# Antibody recognition of bacterial SpoVG

The antibody Fv covered a surface of strands, loops and one helix edge on the putative septation protein SpoVG, where charged and hydrophobic side chains lay side by side. All structures and binding outcomes here were computed, and none was measured.

Target sequence: MEITDIQFRHLNEEGRLRALVSVTFDRTFAVHDIKVIDGPERLFLAMPSRRMPDGRYRDIVHPVGSEMREKLEQAVLKEYRQTVESRNG

Starting Fv: VH: EVQLVESGGGLVQPGGSLRLSCAASGFDFEVYHFNWVRQAPGKGLEWVGQIENFVHDGTTHYAESVKGRFTISRDDSKNSLYLQMNSLKTEDTAVYYCARDERGSGYGMDYWGQGTTVTVSS VL: DIVMTQTPLSLSVTPGQPASISCKSSQSLVDIFGENLLNWVLQKPGQSPQRLIYEVSNRDSGVPDRFSGSGSGTDFTLKISRVEAEDVGVYYCMQSLNGNTFGQGTKLEIK

Predicted starting complex, target first:
């Protein structure tokens, strides 16, 4: 499964939510509203989630296995850093 | 590999307090939600509560039987989960498990620790 | 609160025979997206609990295909097509729609 497009929306260098991300896989399947989050020690990707009736959140899309998680995270965060550097630079 | 190790159990008198810890390793602790589940001797499983990850501000949820007496907290820099138990009652006697939620609430608990025993007795 | 009721509470099965466990909830477990938030947990003798099935019918990694879950709304079933000695333990259903609530457990033993 190949990452074929990464697009950022709502870039916000303030606060914990830094960007919304759309990722396209194999040119045929897109996931919207992945989030770049400023975590305690590093930037993370948070998956799209929904609010359950009891107020808790549940991921509705997620990578299966650590290999896919790392691939997705590395690709998106690399592109995020490049995008932020271009704006500030 | 995923590991969850509970500690801090022991013997305590009714009305007392006890703090349990759950040390995690082998995975990215800060992106998960965590539960405490207990099992009284010879009885079934009872959910105690849950703490959400930092994306959802560490919001906590509790079973009615422990609300106001128990507090769940986490320290993501130490990969540790805590259960502060106050105003303990004999019915709180149980093995306490920490358990990881896979990627959010509603998927059930995919990894469980070995448990730590709390005995509340005169 | 959502009450989870399991039947039977104890089950004694000859090896190679099927087993079936019923789980009923006091309220529908269907969320606003149409998903049933019902999971199955196994606790083998002397061990910590382990997830067996999530969201009614999805087997966890390493769970044999002789285990199957079905149901919707308020009525759910766990089936074991051919019970083996390693299947002994206590089986719990658990709802995750409003908090988490376990059934009473069903103890599976070999005759």
């Amino acid at each position: 499964m190949e990452i074929t497009d990464i697009q950022f929306r709502h870039l916000n260098e303030e606060g914990r939510l830094r960007a919304l991300v759309s990722v396209t896989f194999d040119r045929t399947f897109a996931v919207h509203d992945i989030k770049v989050i400023d975590g305690p020690e590093r930037l993370f990707l948070a998956m799209p989630s929904r609010r359950m009736p009891d107020g808790r959140y549940r991921d509705i899309v997620h990578p299966v296995g650590s290999e896919m998680r790392e691939k997705l995270e590395q690709a998106v965060l690399k592109e995020y850093r490049q995008t932020v550097e271009s704006r500030n630079g | 590999e995923v590991q969850l190790v509970e500690s801090g159990g022991g013997l305590v008198q009714p009305g007392g307090s006890l703090r349990l810890s759950c040390a995690a390793s082998g995975f990215d602790f800060e992106v998960y939600h965590f539960n405490w589940v207990r099992q009284a001797p010879g009885k079934g499983l009872e959910w105690v509560g849950q703490i959400e990850n930092f994306v959802h501000d560490g919001t906590t949820h509790y079973a009615e039987s422990v609300k106001g007496r128990f507090t769940i907290s986490r320290d993501d820099s130490k990969n540790s989960l805590y259960l502060q138990m106050n105003s303990l009652k004999t019915e709180d006697t149980a093995v306490y498990y920490c358990a990881r939620d896979e990627r959010g609430s509603g998927y059930g608990m995919d990894y469980w620790g070995q448990g730590t025993t709390v005995t509340v007795s005169s | 609160d959502i009450v989870m009721t399991q039947t039977p509470l104890s089950l004694s099965v000859t090896p190679g025979q099927p087993a079936s466990i019923s789980c009923k909830s006091s309220q529908s477990l269907v969320d606003i997206f149409g998903e049933n938030l019902l999971n199955w947990v196994l606790q083998k003798p002397g061990q910590s609990p382990q997830r067996l099935i999530y969201e009614v019918s999805n087997r966890d990694s390493g769970v044999p295909d002789r285990f199957s879950g079905s149901g919707s709304g308020t009525d759910f079933t766990l089936k074991i097509s051919r019970v083996e000695a390693e299947d002994v333990g206590v089986y719990y259903c658990m709802q995750s729609l409003n908090g988490n609530t376990f059934g009473q457990g069903t103890k599976l033993e070999i005759k």

Residues were numbered sequentially along each chain. Each round was compared with the baseline, the best design up to that point.

## Round 1: heavy-chain H56Y+R103Y+S105G

Heavy-chain H56Y+R103Y+S105G was expected to be a weaker binder than the starting design, which remained the baseline. Heavy-chain H56 had rested on target Y57, while heavy-chain R103 and S105 had paired backbones with target D59 and Y57. The variant could not be placed reliably, leaving the cause unresolved.

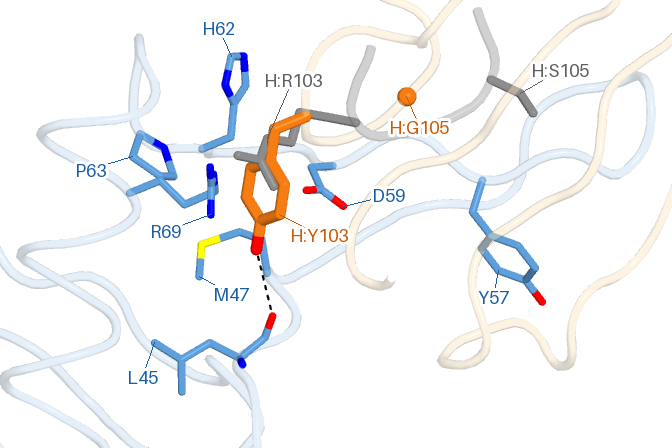
Heavy-chain R103Y+S105G, with old side chains gray, new ones orange, and target residues including Y57, D59 and R69 blue. These views use one predicted model apiece and draw its polar contacts as dashes; the text follows the consensus of the predictions, so the two can differ.

## Round 2: heavy-chain E30F

With heavy-chain E30F, the Fv was expected to be a stronger binder and became the baseline. Glutamate had packed only against target F44, whereas phenylalanine also covered G39, P40 and R42. A nonpolar ring probably suited this largely hydrophobic patch better than a carboxylate, which is costly to strip of water.

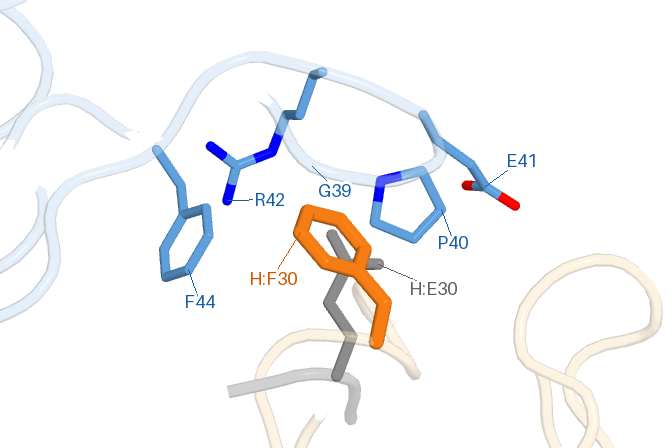
Heavy-chain E30F beside target G39, P40, R42 and F44.

## Round 3: heavy-chain R103Y + light-chain G99L

Heavy-chain R103Y + light-chain G99L was expected to be a stronger binder, and both mutations were kept. Tyrosine replaced a positive charge near target R69, hydrogen-bonded to that residue and packed against target F44. Leucine retained glycine's backbone hydrogen bonds to target D54 and R56 while adding contact with D54. Relieved repulsion, added packing or both may have helped.

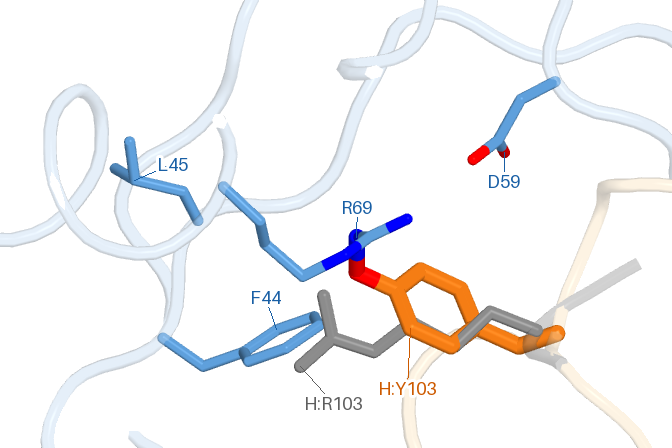
Heavy-chain R103Y beside target F44, D59 and R69.

## Round 4: heavy-chain E52I+H56I+G104M

A far weaker binder was expected from heavy-chain E52I+H56I+G104M, which was discarded. The glutamate had hydrogen-bonded to the backbone of target Y57, the histidine had leaned on Y57, and the glycine had paired backbones with target D59. Lost polar contact or crowding was plausible, but no dependable model of the complex emerged.

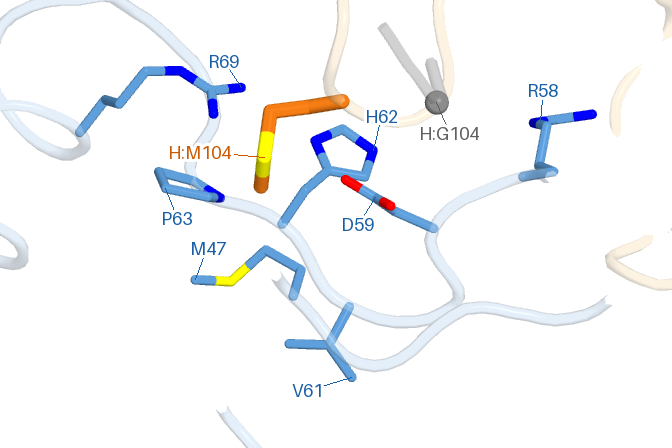
Heavy-chain G104M overlaid on the baseline pose, near target R58, D59 and H62.

## Round 5: heavy-chain F54I+S105G

Heavy-chain F54I+S105G was expected to be a comparable binder, so the baseline stood. Isoleucine kept phenylalanine's contacts with target P40 and F44, trading I37 and G39 for packing on R16. Glycine, like serine, only grazed target R58. Together, the smaller residues appeared to be tolerated.

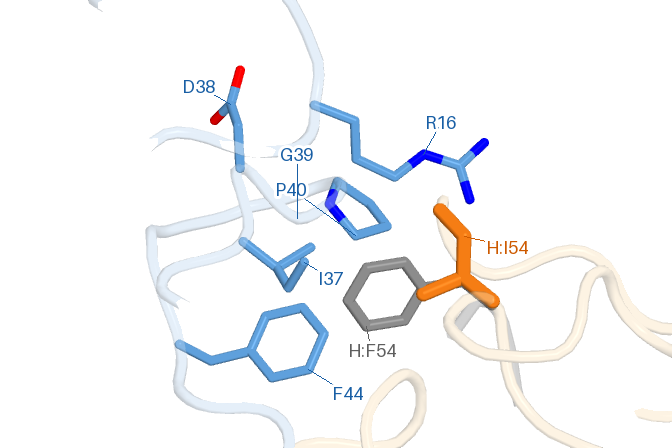
Heavy-chain F54I beside target R16, I37, P40 and F44.

## Round 6: light-chain I32D

Light-chain I32D left predicted binding about the same and was not adopted. Packing against target R50 and M52 gave way to a salt bridge with R50, while light-chain E55 lost its bridge to target R58. Gains and losses may have cancelled.

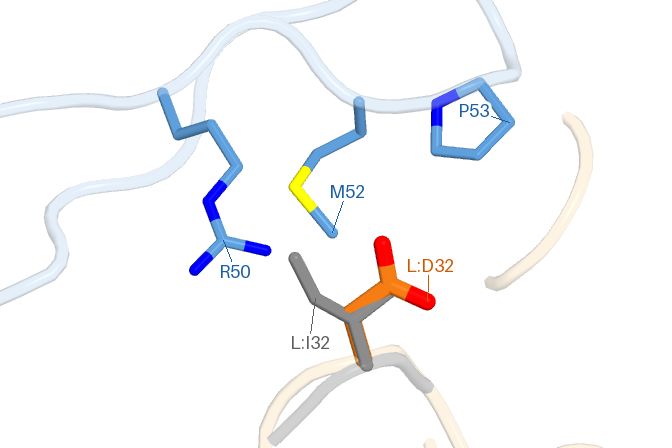
Light-chain I32D beside target R50, M52 and P53.

## Round 7: heavy-chain E52R + light-chain F33N+N100R

Heavy-chain E52R + light-chain F33N+N100R was expected to be a far weaker binder and was dropped. The glutamate had bonded to the backbone of target Y57, the phenylalanine had covered target R58 and I60, and the asparagine had brushed target R56. The new arrangement was uncertain, though adding two arginines near target arginines probably caused repulsion.

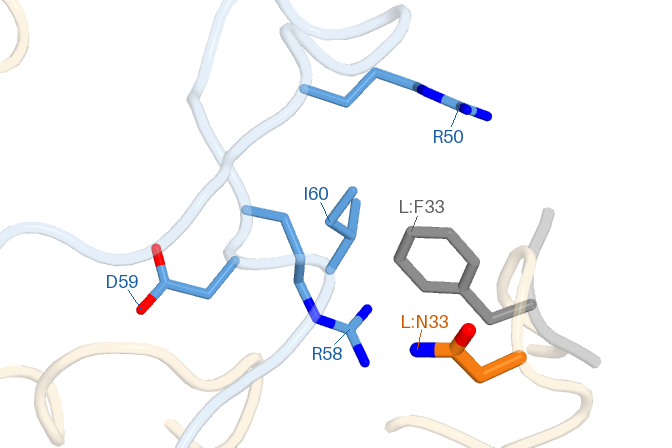
Light-chain F33N overlaid on the baseline pose, near target R50, R58 and I60.

## Round 8: heavy-chain F30Y+D57N+Y103I

Heavy-chain F30Y+D57N+Y103I was expected to be a much weaker binder and was set aside. The new tyrosine hydrogen-bonded to target R42 but packed only on F44. Asparagine gave up aspartate's salt bridge to target R16, and isoleucine lost the former ring's hold on target F44 and R69. Any of these losses could have mattered.

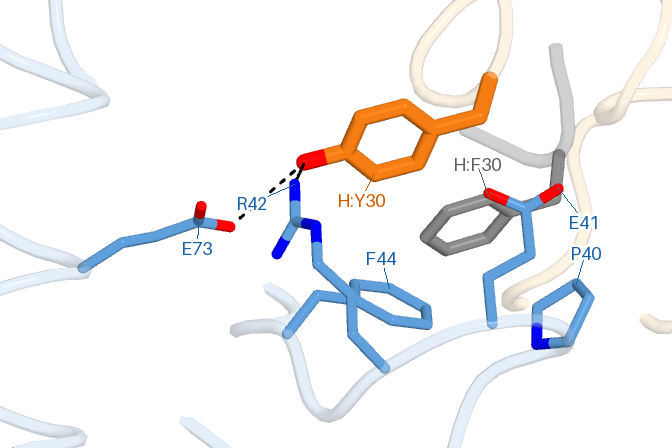
Heavy-chain F30Y beside target P40, R42 and F44.

## Round 9: heavy-chain F54N+V55L + light-chain L37D

With heavy-chain F54N+V55L + light-chain L37D, a far weaker binder was expected, and the baseline held. The original heavy-chain pair had covered target I37, F44 and their neighbours, and light-chain L37 had touched target R58. Polar replacements may have spoiled this packing, but the variant's position was too uncertain to tell.

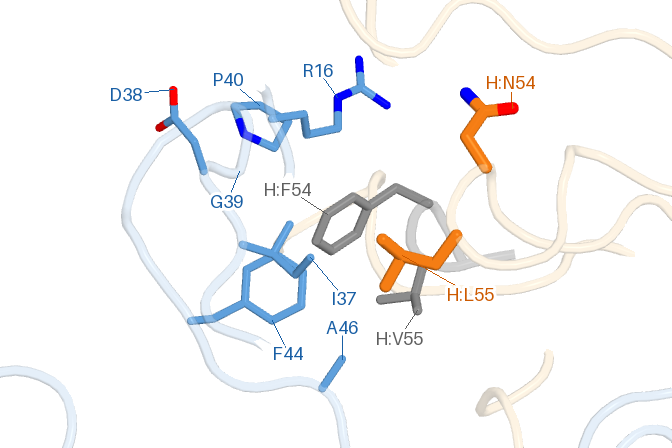
Heavy-chain F54N+V55L near target I37, F44 and A46.

## Round 10: heavy-chain E102R + light-chain F33V+L97W

Heavy-chain E102R + light-chain F33V+L97W was expected to be a far weaker binder and was not kept. Arginine brought a like charge toward target R69. Valine still reached target I60 but not R58, which also lost its salt bridge with light-chain E35. Tryptophan's new packing on target M52 and P53 apparently could not compensate.

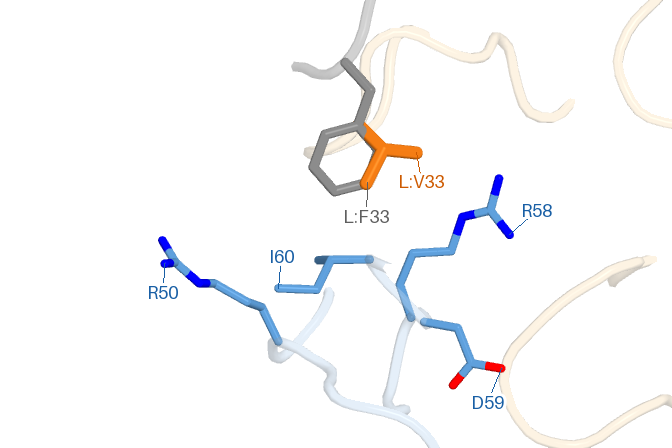
Light-chain F33V beside target R50, R58 and I60.

## Round 11: heavy-chain F30N+G106R

A much weaker binder was expected from heavy-chain F30N+G106R, leaving the baseline unchanged. Asparagine surrendered the ring's packing across target P40, E41, R42 and F44. Arginine gained packing on target R58 and a hydrogen bond to the backbone of D59, but put two positive charges together. Lost coverage and repulsion were both plausible causes.

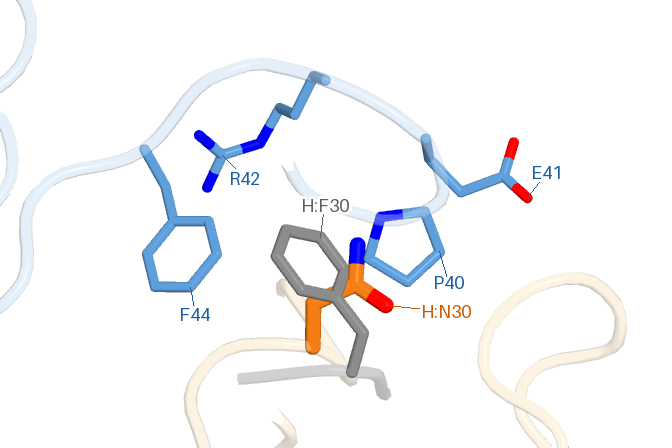
Heavy-chain F30N beside target P40, E41, R42 and F44.

## Round 12: heavy-chain F30Y + light-chain L99F

Heavy-chain F30Y + light-chain L99F was expected to be a far weaker binder and was discarded. The original phenylalanine had lain on the patch around target F44, and the leucine against target D54. Without a trustworthy model, contacts could not explain why such conservative mutations cost so much.

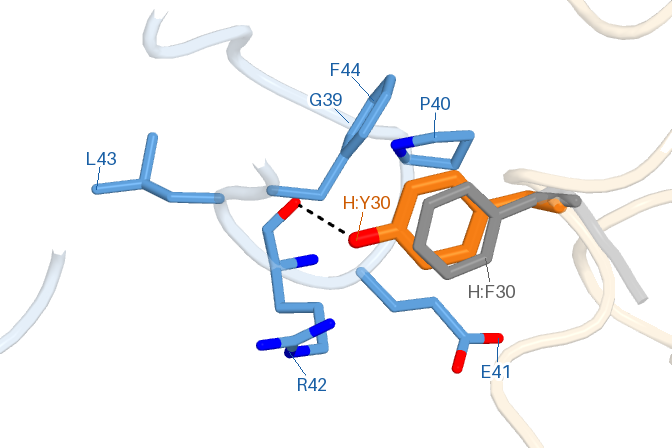
Heavy-chain F30Y near target P40, R42 and F44.

## Round 13: heavy-chain D28T

Heavy-chain D28T was expected to be a weaker binder, so aspartate stayed. It had formed a salt bridge with target R42, which threonine scarcely reached. That attraction seemed to outweigh aspartate's proximity to the negative target E41.

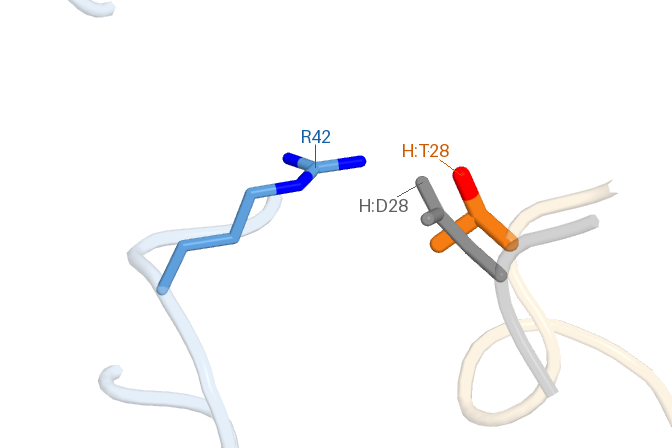
Heavy-chain D28T beside target R42.

## Round 14: heavy-chain V31E + light-chain F33G+N100D

Heavy-chain V31E + light-chain F33G+N100D was expected to be a stronger binder and became the baseline. Glutamate preserved valine's packing on target F44 and added salt bridges to R42 and R69, despite the nearby target E73. Aspartate turned a glancing contact with target R56 into a salt bridge, while glycine relinquished packing on target R58 and I60. Better charge pairing was a likely explanation, although the three contributions were not separated.

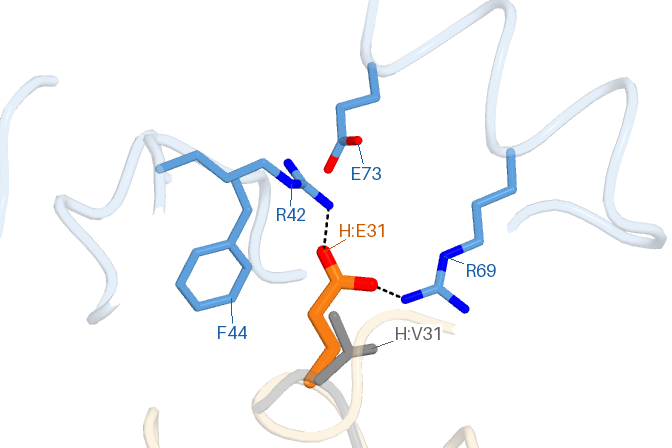
Heavy-chain V31E beside target R42, F44, R69 and E73.

## Round 15: heavy-chain H56T+Y107W + light-chain S96Y

Heavy-chain H56T+Y107W + light-chain S96Y was expected to be a much weaker binder and was dropped. Threonine lost most of histidine's contact with target Y57. Tryptophan still lay against target R58 and H62 but lacked the hydrogen bond to the backbone of D59. The light-chain tyrosine, like serine, merely skimmed the target, apparently offering little in return.

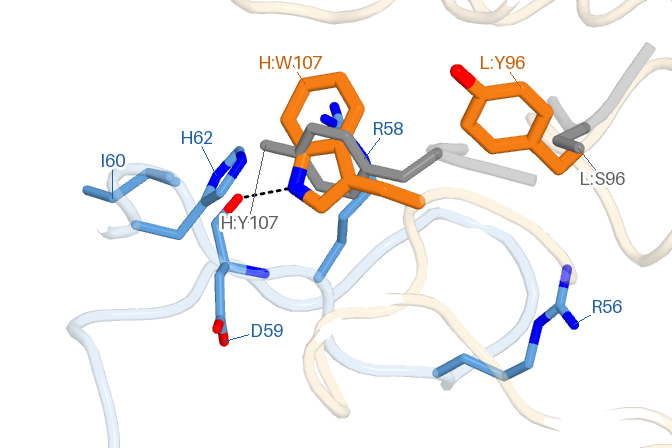
Heavy-chain Y107W + light-chain S96Y near target R56, R58, D59 and H62.

## Round 16: heavy-chain E31W

With heavy-chain E31W, the Fv was expected to be a far weaker binder, and glutamate was retained. Tryptophan spread over target F44, L45, A46 and R69 but forfeited the salt bridges to R42 and R69. This single mutation suggested that charge pairing mattered more here than broader packing.

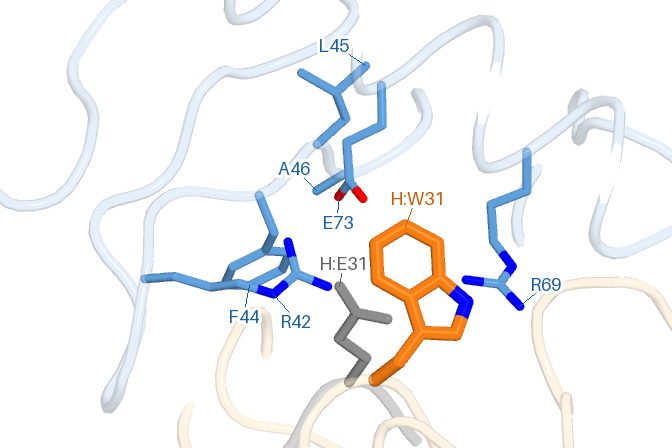
Heavy-chain E31W beside target R42, F44, A46 and R69.

## The final design

The best design came from round 14 and combined heavy-chain E30F+V31E+R103Y with light-chain F33G+G99L+N100D. It was expected to be a far stronger binder than the starting Fv, with an interface modelled at moderate confidence.

Final Fv: VH: EVQLVESGGGLVQPGGSLRLSCAASGFDFFEYHFNWVRQAPGKGLEWVGQIENFVHDGTTHYAESVKGRFTISRDDSKNSLYLQMNSLKTEDTAVYYCARDEYGSGYGMDYWGQGTTVTVSS VL: DIVMTQTPLSLSVTPGQPASISCKSSQSLVDIGGENLLNWVLQKPGQSPQRLIYEVSNRDSGVPDRFSGSGSGTDFTLKISRVEAEDVGVYYCMQSLNLDTFGQGTKLEIK

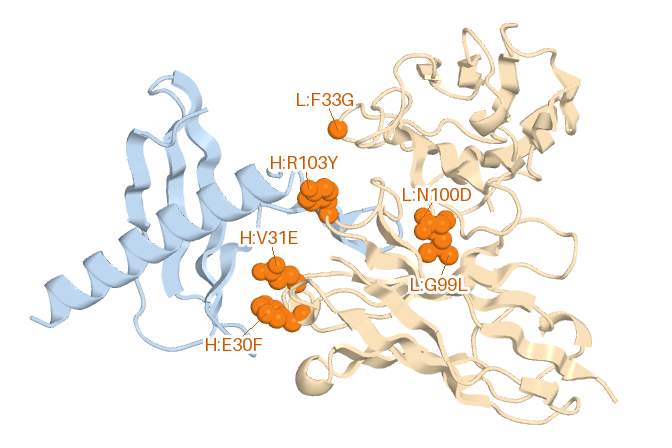
The final complex, with SpoVG pale blue, the Fv pale orange and mutated side chains as orange spheres.

## What SpoVG asked of a binder

The predictions favored acidic side chains facing the target's arginines: heavy-chain D28 and E31 at R42, heavy-chain E31 and E102 at R69, heavy-chain D57 at R16, light-chain D100 at R56, and light-chain D31 and E55 at R58. Trading packing for a salt bridge at light-chain position 32, however, brought no gain.

Around target F44, they favored nonpolar cover from heavy-chain F30, F54 and V55, with isoleucine apparently tolerated at position 54. Along target Y57 to D59, the preferred design used hydrogen bonds from heavy-chain E52 and Y107 and the backbones of heavy-chain Y103 and S105.

Single mutations argued against replacing the acids at heavy-chain positions 28 and 31. Combined mutations argued, less directly, against polar groups at heavy-chain position 30, even tyrosine's hydroxyl, against replacing heavy-chain H56, and against placing arginine near target R56, R58 or R69.